Side-chain swaps in a nanobody against a Gordonia MarR family regulator

The site posed a mixed chemical problem. One part combined acidic, basic and greasy side chains, while the other was an alanine-rich helix end offering little beyond methyl groups and backbone. The target was a MarR family winged helix-turn-helix transcriptional regulator from Gordonia, possibly a single domain of it, and the binder was a 118-residue nanobody. All structures and binding outcomes here were computed, and none was tested by experiment.

Target sequence: MSKSVKPPHAAQLLGAALGELRASFPAEDWDGLRPSHFRILEVVERGGMRAVDLAAELGMTKQGAGQHVAYLTDRGFVRQQPDPDDRRARRVELTDRGAEFLGRLHRRLAAIESGWTRRVGREDYATFRRVLASIAAS

Starting binder: QVQLVESGGGLVQAGGSLRLSCAASGSVSNIYKLGWYRQAPGKQRDFLAVIIGAIIPLYADSVKGRFTISRDNAKNTAYLQMNSLKVEDTAVYYCAARLRSNLNKKYWGQGTQVTVSS

Predicted complex (target, then binder):
Amino acid sequence: MSKSVKPPHAAQLLGAALGELRASFPAEDWDGLRPSHFRILEVVERGGMRAVDLAAELGMTKQGAGQHVAYLTDRGFVRQQPDPDDRRARRVELTDRGAEFLGRLHRRLAAIESGWTRRVGREDYATFRRVLASIAAS
Amino acid sequence: QVQLVESGGGLVQAGGSLRLSCAASGSVSNIYKLGWYRQAPGKQRDFLAVIIGAIIPLYADSVKGRFTISRDNAKNTAYLQMNSLKVEDTAVYYCAARLRSNLNKKYWGQGTQVTVSS
């Protein structure tokens, strides 16, 4: 009678929750960007980052990071400028359009989390966040 | 593979502020997260704050709202801004790091003393 005799492992549950989160964004909220582009924008929001450091931060190859940065540059979400401390390096910085895009997605994320809190209850959601933070902090 | 050196500790009156610095050297591009801990006499070492990558700060409840962690990747330095200090914040403060290449190993600094007087 049970729906499943074997409980899913935590990775499957995390994947299902992320899937629901992604499904809660209308396609137009992304403005043609993918999650990897969103991560780049979040990383550079706090004063920019050198292109070589972006690859390491995102766990991707230099070529892959370069392709994403070029895509974001062409669409006006970031700009590339010489690094003031090393003229041979390029620094990737957020534009006003990039900042506006992040603001919209952050507001959507906050709204989604508010909806989840109402659905599961404030105490349970607070526990969920505390456990996630504890795993991430350790 | 990394060395961490804390600075900025000292004596401060209750209600005051201090900013601690943690300078990293060695394999600094491999640093995944940097954190701050403290140990008061006779107590266990307590977690205070961590910054994951360049952007995700997490805090212990005991210091949330009073302490702020940040990271300057150009200087390979993490900071702990401590405001509204209390006598119970008196401790040796330690910086710690984990590297992307081996997340199971934690690197520690030597510590810096913070003493908050009433």

Numbering runs sequentially along each chain and follows no antibody scheme. Every swap is in the binder, and target residues are marked as such. The starting design was the first running best.

Candidate 1 was G53Y+L58W, both in CDR2. G53 had grazed target E57, and L58 had rested on target A133, A136 and A137. Predicted binding got worse. No reliable pose emerged, so new contacts could not be read. Two large rings may have crowded a close fit, and both were dropped.

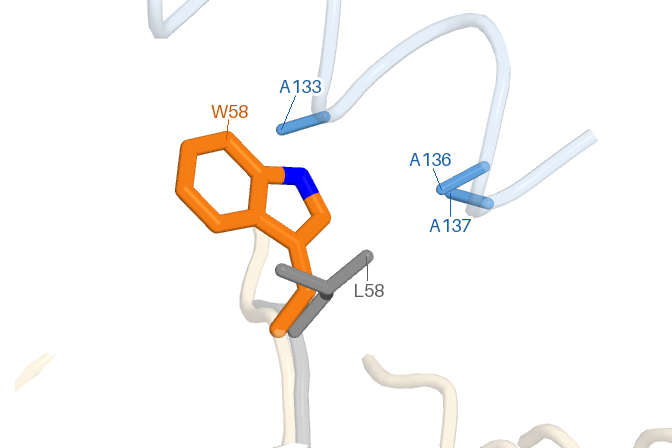
L58W, laid onto the earlier pose by target A133, A136 and A137, with the old side chain gray, the new one orange and target residues blue. These views use one predicted model apiece and draw its polar contacts as dashes; the text counts only contacts that most of the models share.

Candidate 2 was A54I+P57M in CDR2. A54 had made a backbone hydrogen bond to target E57, while P57 had no stable contact. With these swaps, the binder likely ranked above the running best. I54 lay against target V43, R46 and E57, with backbone hydrogen bonds to the last two. M57 reached target R46, and binder R100 gained a hydrogen bond to the backbone of target A56. The greasy side chains plausibly helped by covering the valine and the carbon stems of the charged residues. Both swaps were carried forward.

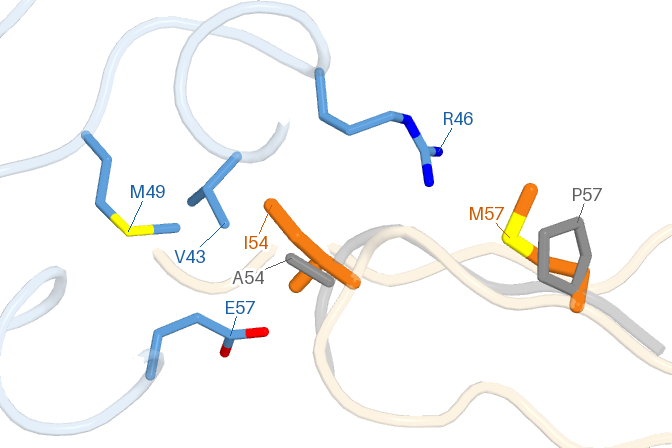
A54I+P57M with target V43, R46, M49 and E57.

Candidate 3 was S29R+I52A. S29 in CDR1 had brushed target A56, and I52 in CDR2 had sat against target A136. Compared with the running best, the pair produced looser predicted binding. R29 found no lasting partner, while A52 still touched target A136. Binder K33 and R98 gained contacts at the target's tail, but I54 lost its packing with target R46, and R100 lost its hydrogen bonds to target A56 and E57. The binder may have settled toward one patch at the other's expense.

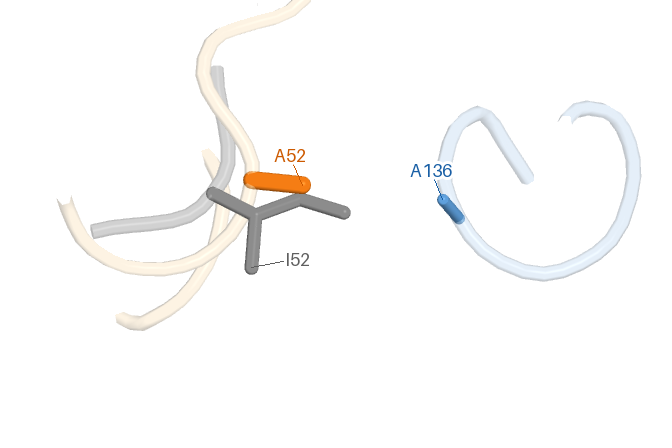
I52A beside target A136.

Candidate 4 was K33G+R98T. K33 in CDR1 and R98 in CDR3 had hydrogen-bonded to the backbone of target A136 and S138, respectively. Modelled binding worsened sharply, and the pose was too uncertain to interpret. Exposed carbonyls at a helix end suit long, positively charged donors, a role that glycine and threonine presumably could not fill.

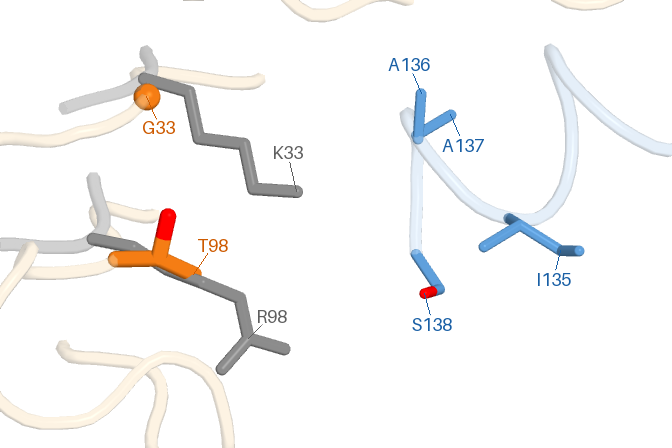
K33G+R98T with target I135 through S138.

Candidate 5 was K33R+I52V, altering the hydrogen-bond donor and the isoleucine that both met target A136. This variant was predicted to bind much less tightly than the running best. R33 touched target A136 and hydrogen-bonded to its backbone and that of target S138, while V52 only skimmed the alanine. These modest changes did not explain so large a drop.

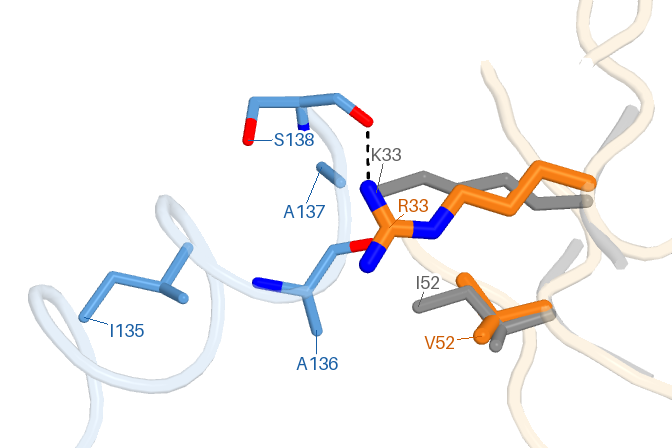
K33R+I52V with target I135 through S138.

Candidate 6 was G53H+L58F, replacing the glycine near target E57 and the leucine on target A133, A136 and A137. The variant was expected to bind far more weakly than the running best. It gave no trustworthy pose. As in candidate 1, rings at both positions suggested crowding, without showing which position objected.

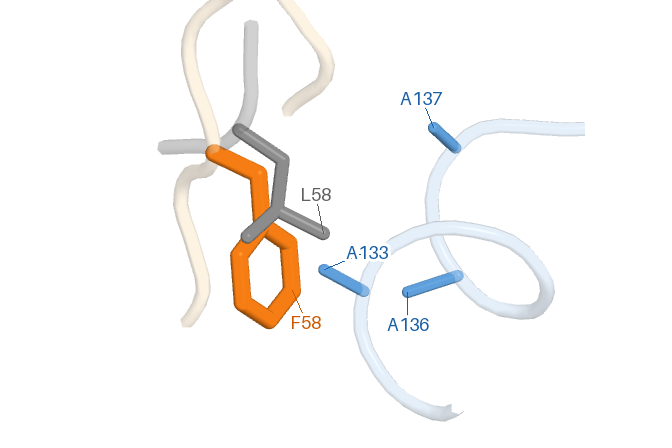
L58F with target A133, A136 and A137.

Candidate 7 was S29T+I55R. S29 had lightly touched target A56, and I55 in CDR2 had leaned on target E42 and V43. Predicted binding to the target got worse. T29 made no persistent contact. R55 kept target V43 and had a backbone hydrogen bond to target R46, but no longer covered target E42. It also came close to target R39, so repulsion between like charges may have contributed.

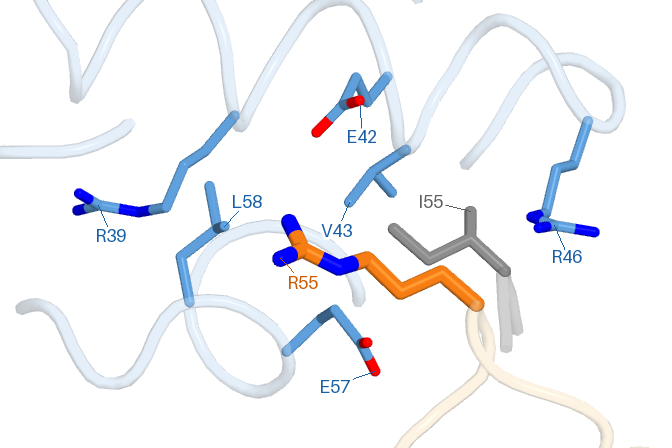
I55R with target R39, E42, V43, R46, E57 and L58.

Candidate 8 was I55P+R100I. I55 had covered target E42 and V43, and R100 in CDR3 had hydrogen-bonded to the backbone of target A56 and E57. The binder likely ranked far below the running best, and no dependable pose was found. Proline constrains a loop and isoleucine offers no side-chain donor, so either could have undone the fit.

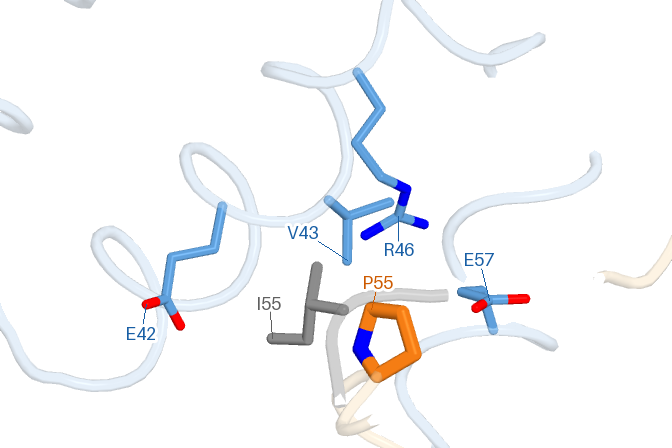
I55P with target E42, V43, R46 and E57.

Candidate 9 was V28I+S29F in CDR1. V28 had no regular contact, and S29 had just reached target A56. Against the running best, the pair produced much tighter predicted binding. I28 stayed off the target, but F29 settled against target M49 and D53. Binder R100 added packing with target A56, while L58 lost target A136 and R98 lost its bond to target S138. An aromatic ring pairs well with methionine, making F29 the likelier cause, though it was not tested alone. Both swaps were carried forward.

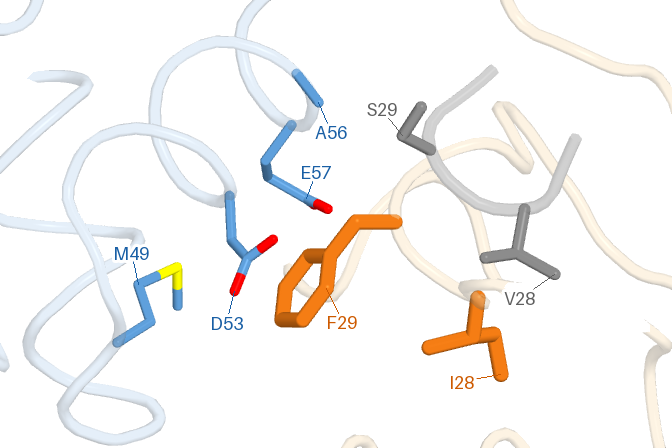
V28I+S29F with target M49, D53, A56 and E57.

Candidate 10 was I55H+R100N. I55 had lain on target E42 and V43, with a backbone hydrogen bond to target R46. R100 had held target A56 and E57 through packing and hydrogen bonds, and formed a salt bridge with the latter. Computed binding worsened greatly. H55 engaged only target R46, and N100 lost steady contact. Asparagine probably lacked the necessary reach and charge, and histidine left the valine uncovered.

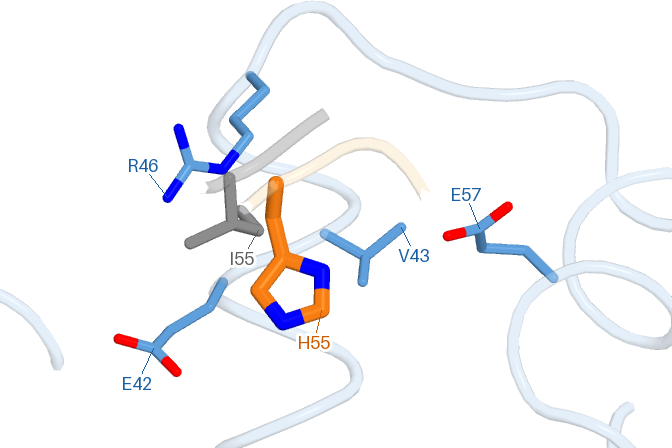
I55H with target E42, V43, R46 and E57.

Candidate 11 was I54P+L58R. I54 had nestled among target V43, R46 and E57, bonding to the last two through its backbone, and L58 had covered target A133 and A137. This variant was predicted to bind far less tightly than the running best. Its pose was unresolved. Proline has no backbone NH to donate, and arginine would have brought charge to a nonpolar patch, so both were plausible causes.

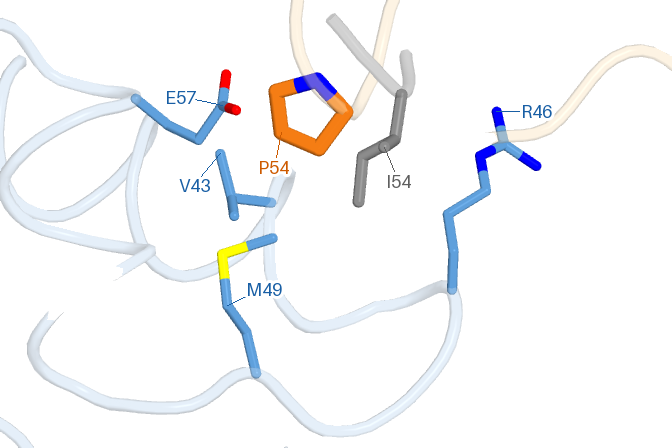
I54P with target V43, R46, M49 and E57.

Candidate 12 was F29T+I54Y. F29 had rested on target M49 and D53, and I54 on target V43, R46 and E57. The variant was expected to bind less tightly than the running best. T29 only grazed target D53 and A56. Y54 kept both backbone hydrogen bonds and lay against target M49 and E57, but gave up packing with target V43 and R46. A salt bridge from binder framework R71 to target E57 also disappeared. Reaching the methionine from position 54 apparently did not offset these losses.

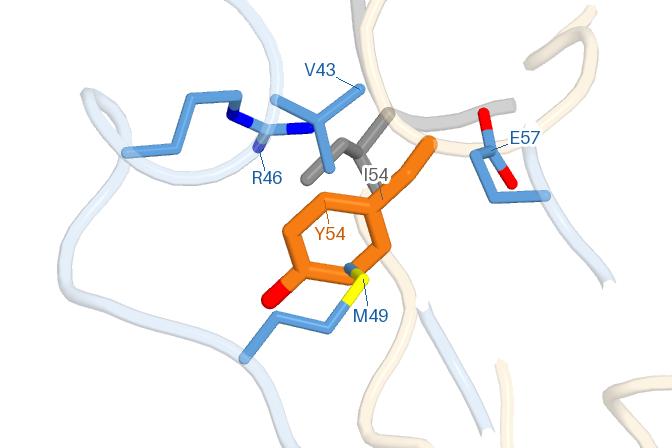
I54Y with target V43, R46, M49 and E57.

Candidate 13 was F29S+M57E. F29 had covered target M49 and D53, while M57 by then only brushed target R46. Predicted binding got worse. The binder's new glutamate formed a salt bridge with target R46, but S29 hardly touched target D53 and A56. Target E57 lost its salt bridge to binder R71 and its backbone bond to binder R100. An exposed ion pair probably could not repay the missing ring and those bonds.

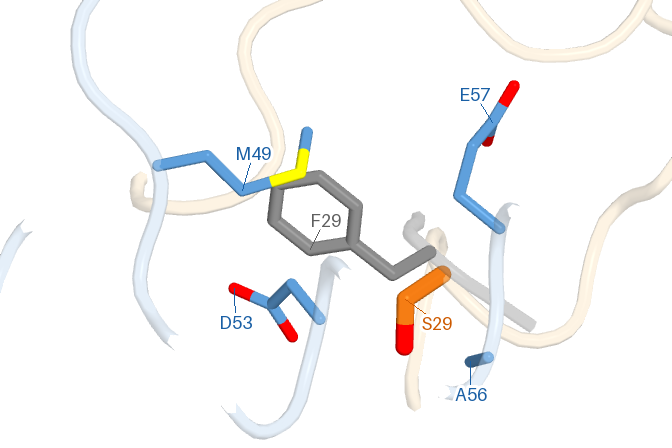
F29S with target M49, D53, A56 and E57.

Candidate 14 was I52K+R100K. I52 had touched target A136, and R100 had gripped target A56 and E57. The binder likely ranked far below the running best. Neither lysine kept a stable contact. Binder N73 gained a hydrogen bond to target E57, but F29 left target M49 and the R71 salt bridge broke. Positive charge alone seemed insufficient at position 100, where arginine offers more donors, although lysine beside an alanine patch may have cost as much.

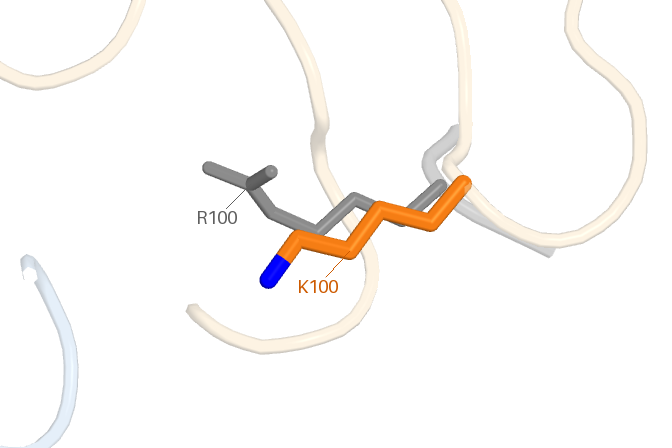
R100K, with the old binder laid onto the new pose and no target residue close enough to draw.

Candidate 15 was F29N+R100G, replacing the ring on target M49 and D53 and the arginine on target A56 and E57. Compared with the running best, it produced much looser predicted binding. N29 touched target A56 instead, G100 made no lasting contact, and binder R71 again lost target E57. Removing two large side chains likely left this helix poorly held.

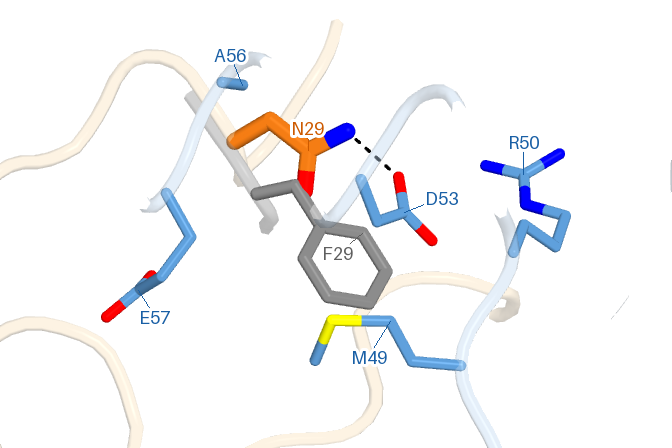
F29N with target M49, R50, D53, A56 and E57.

Candidate 16 was I52L+I55Y. I52 had sat on target A136, and I55 on target E42 and V43, with a backbone bond to target R46. Modelled binding worsened steeply. L52 scarcely reached target A136. Y55 lay against target V43 and R46 but lost target E42 and the backbone bond, and binder R100 shed several contacts with target A56 and E57. Side-chain shape seemed to matter here, beyond greasiness alone.

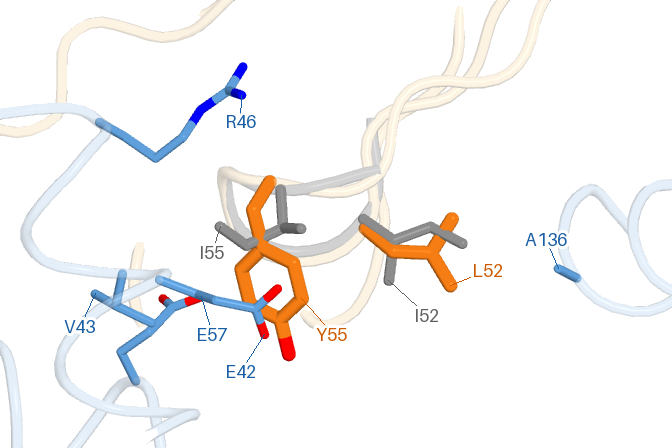
I52L+I55Y with target E42, V43, R46, E57 and A136.

The overall best was candidate 9, carrying V28I+S29F+A54I+P57M. It was predicted to bind far better than the start, with moderate confidence in its interface.

Final binder: QVQLVESGGGLVQAGGSLRLSCAASGSIFNIYKLGWYRQAPGKQRDFLAVIIGIIIMLYADSVKGRFTISRDNAKNTAYLQMNSLKVEDTAVYYCAARLRSNLNKKYWGQGTQVTVSS

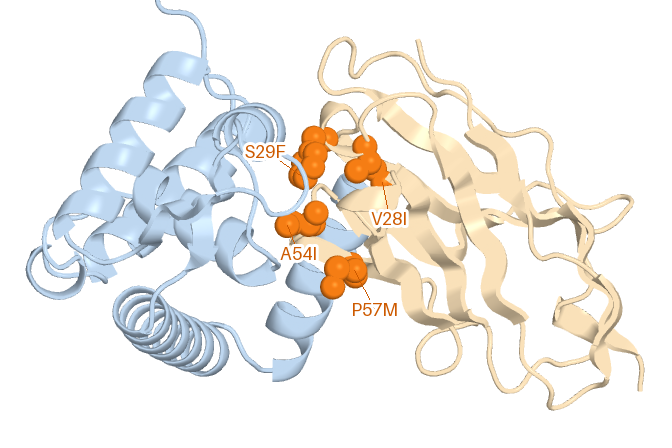
The whole final complex, with the target pale blue, the binder pale orange and the side chains that differ from the start as orange spheres.

Because swaps came in pairs, the preferences at single positions remained inferences. On the charged patch, the predictions favored an aromatic ring at binder 29 over target M49 and D53. They favored isoleucines at binder 54 and 55 to cover target E42, V43, R46 and E57, with their backbone free to hydrogen-bond. Binder R100 and R71 paired with target E57, and every candidate that replaced R100 fared far worse. At the alanine-rich helix end, the predictions favored keeping nonpolar binder F47, V50, I52 and L58, with K33 donating to the target backbone. Binder I28 and M57 had little direct role in the final model.

The predictions argued against rings at binder 53 and 58 together, proline at 54 or 55, and small polar residues at 29. They also disfavored positive charge facing the target's alanines or its R39, and even conservative swaps of binder I52.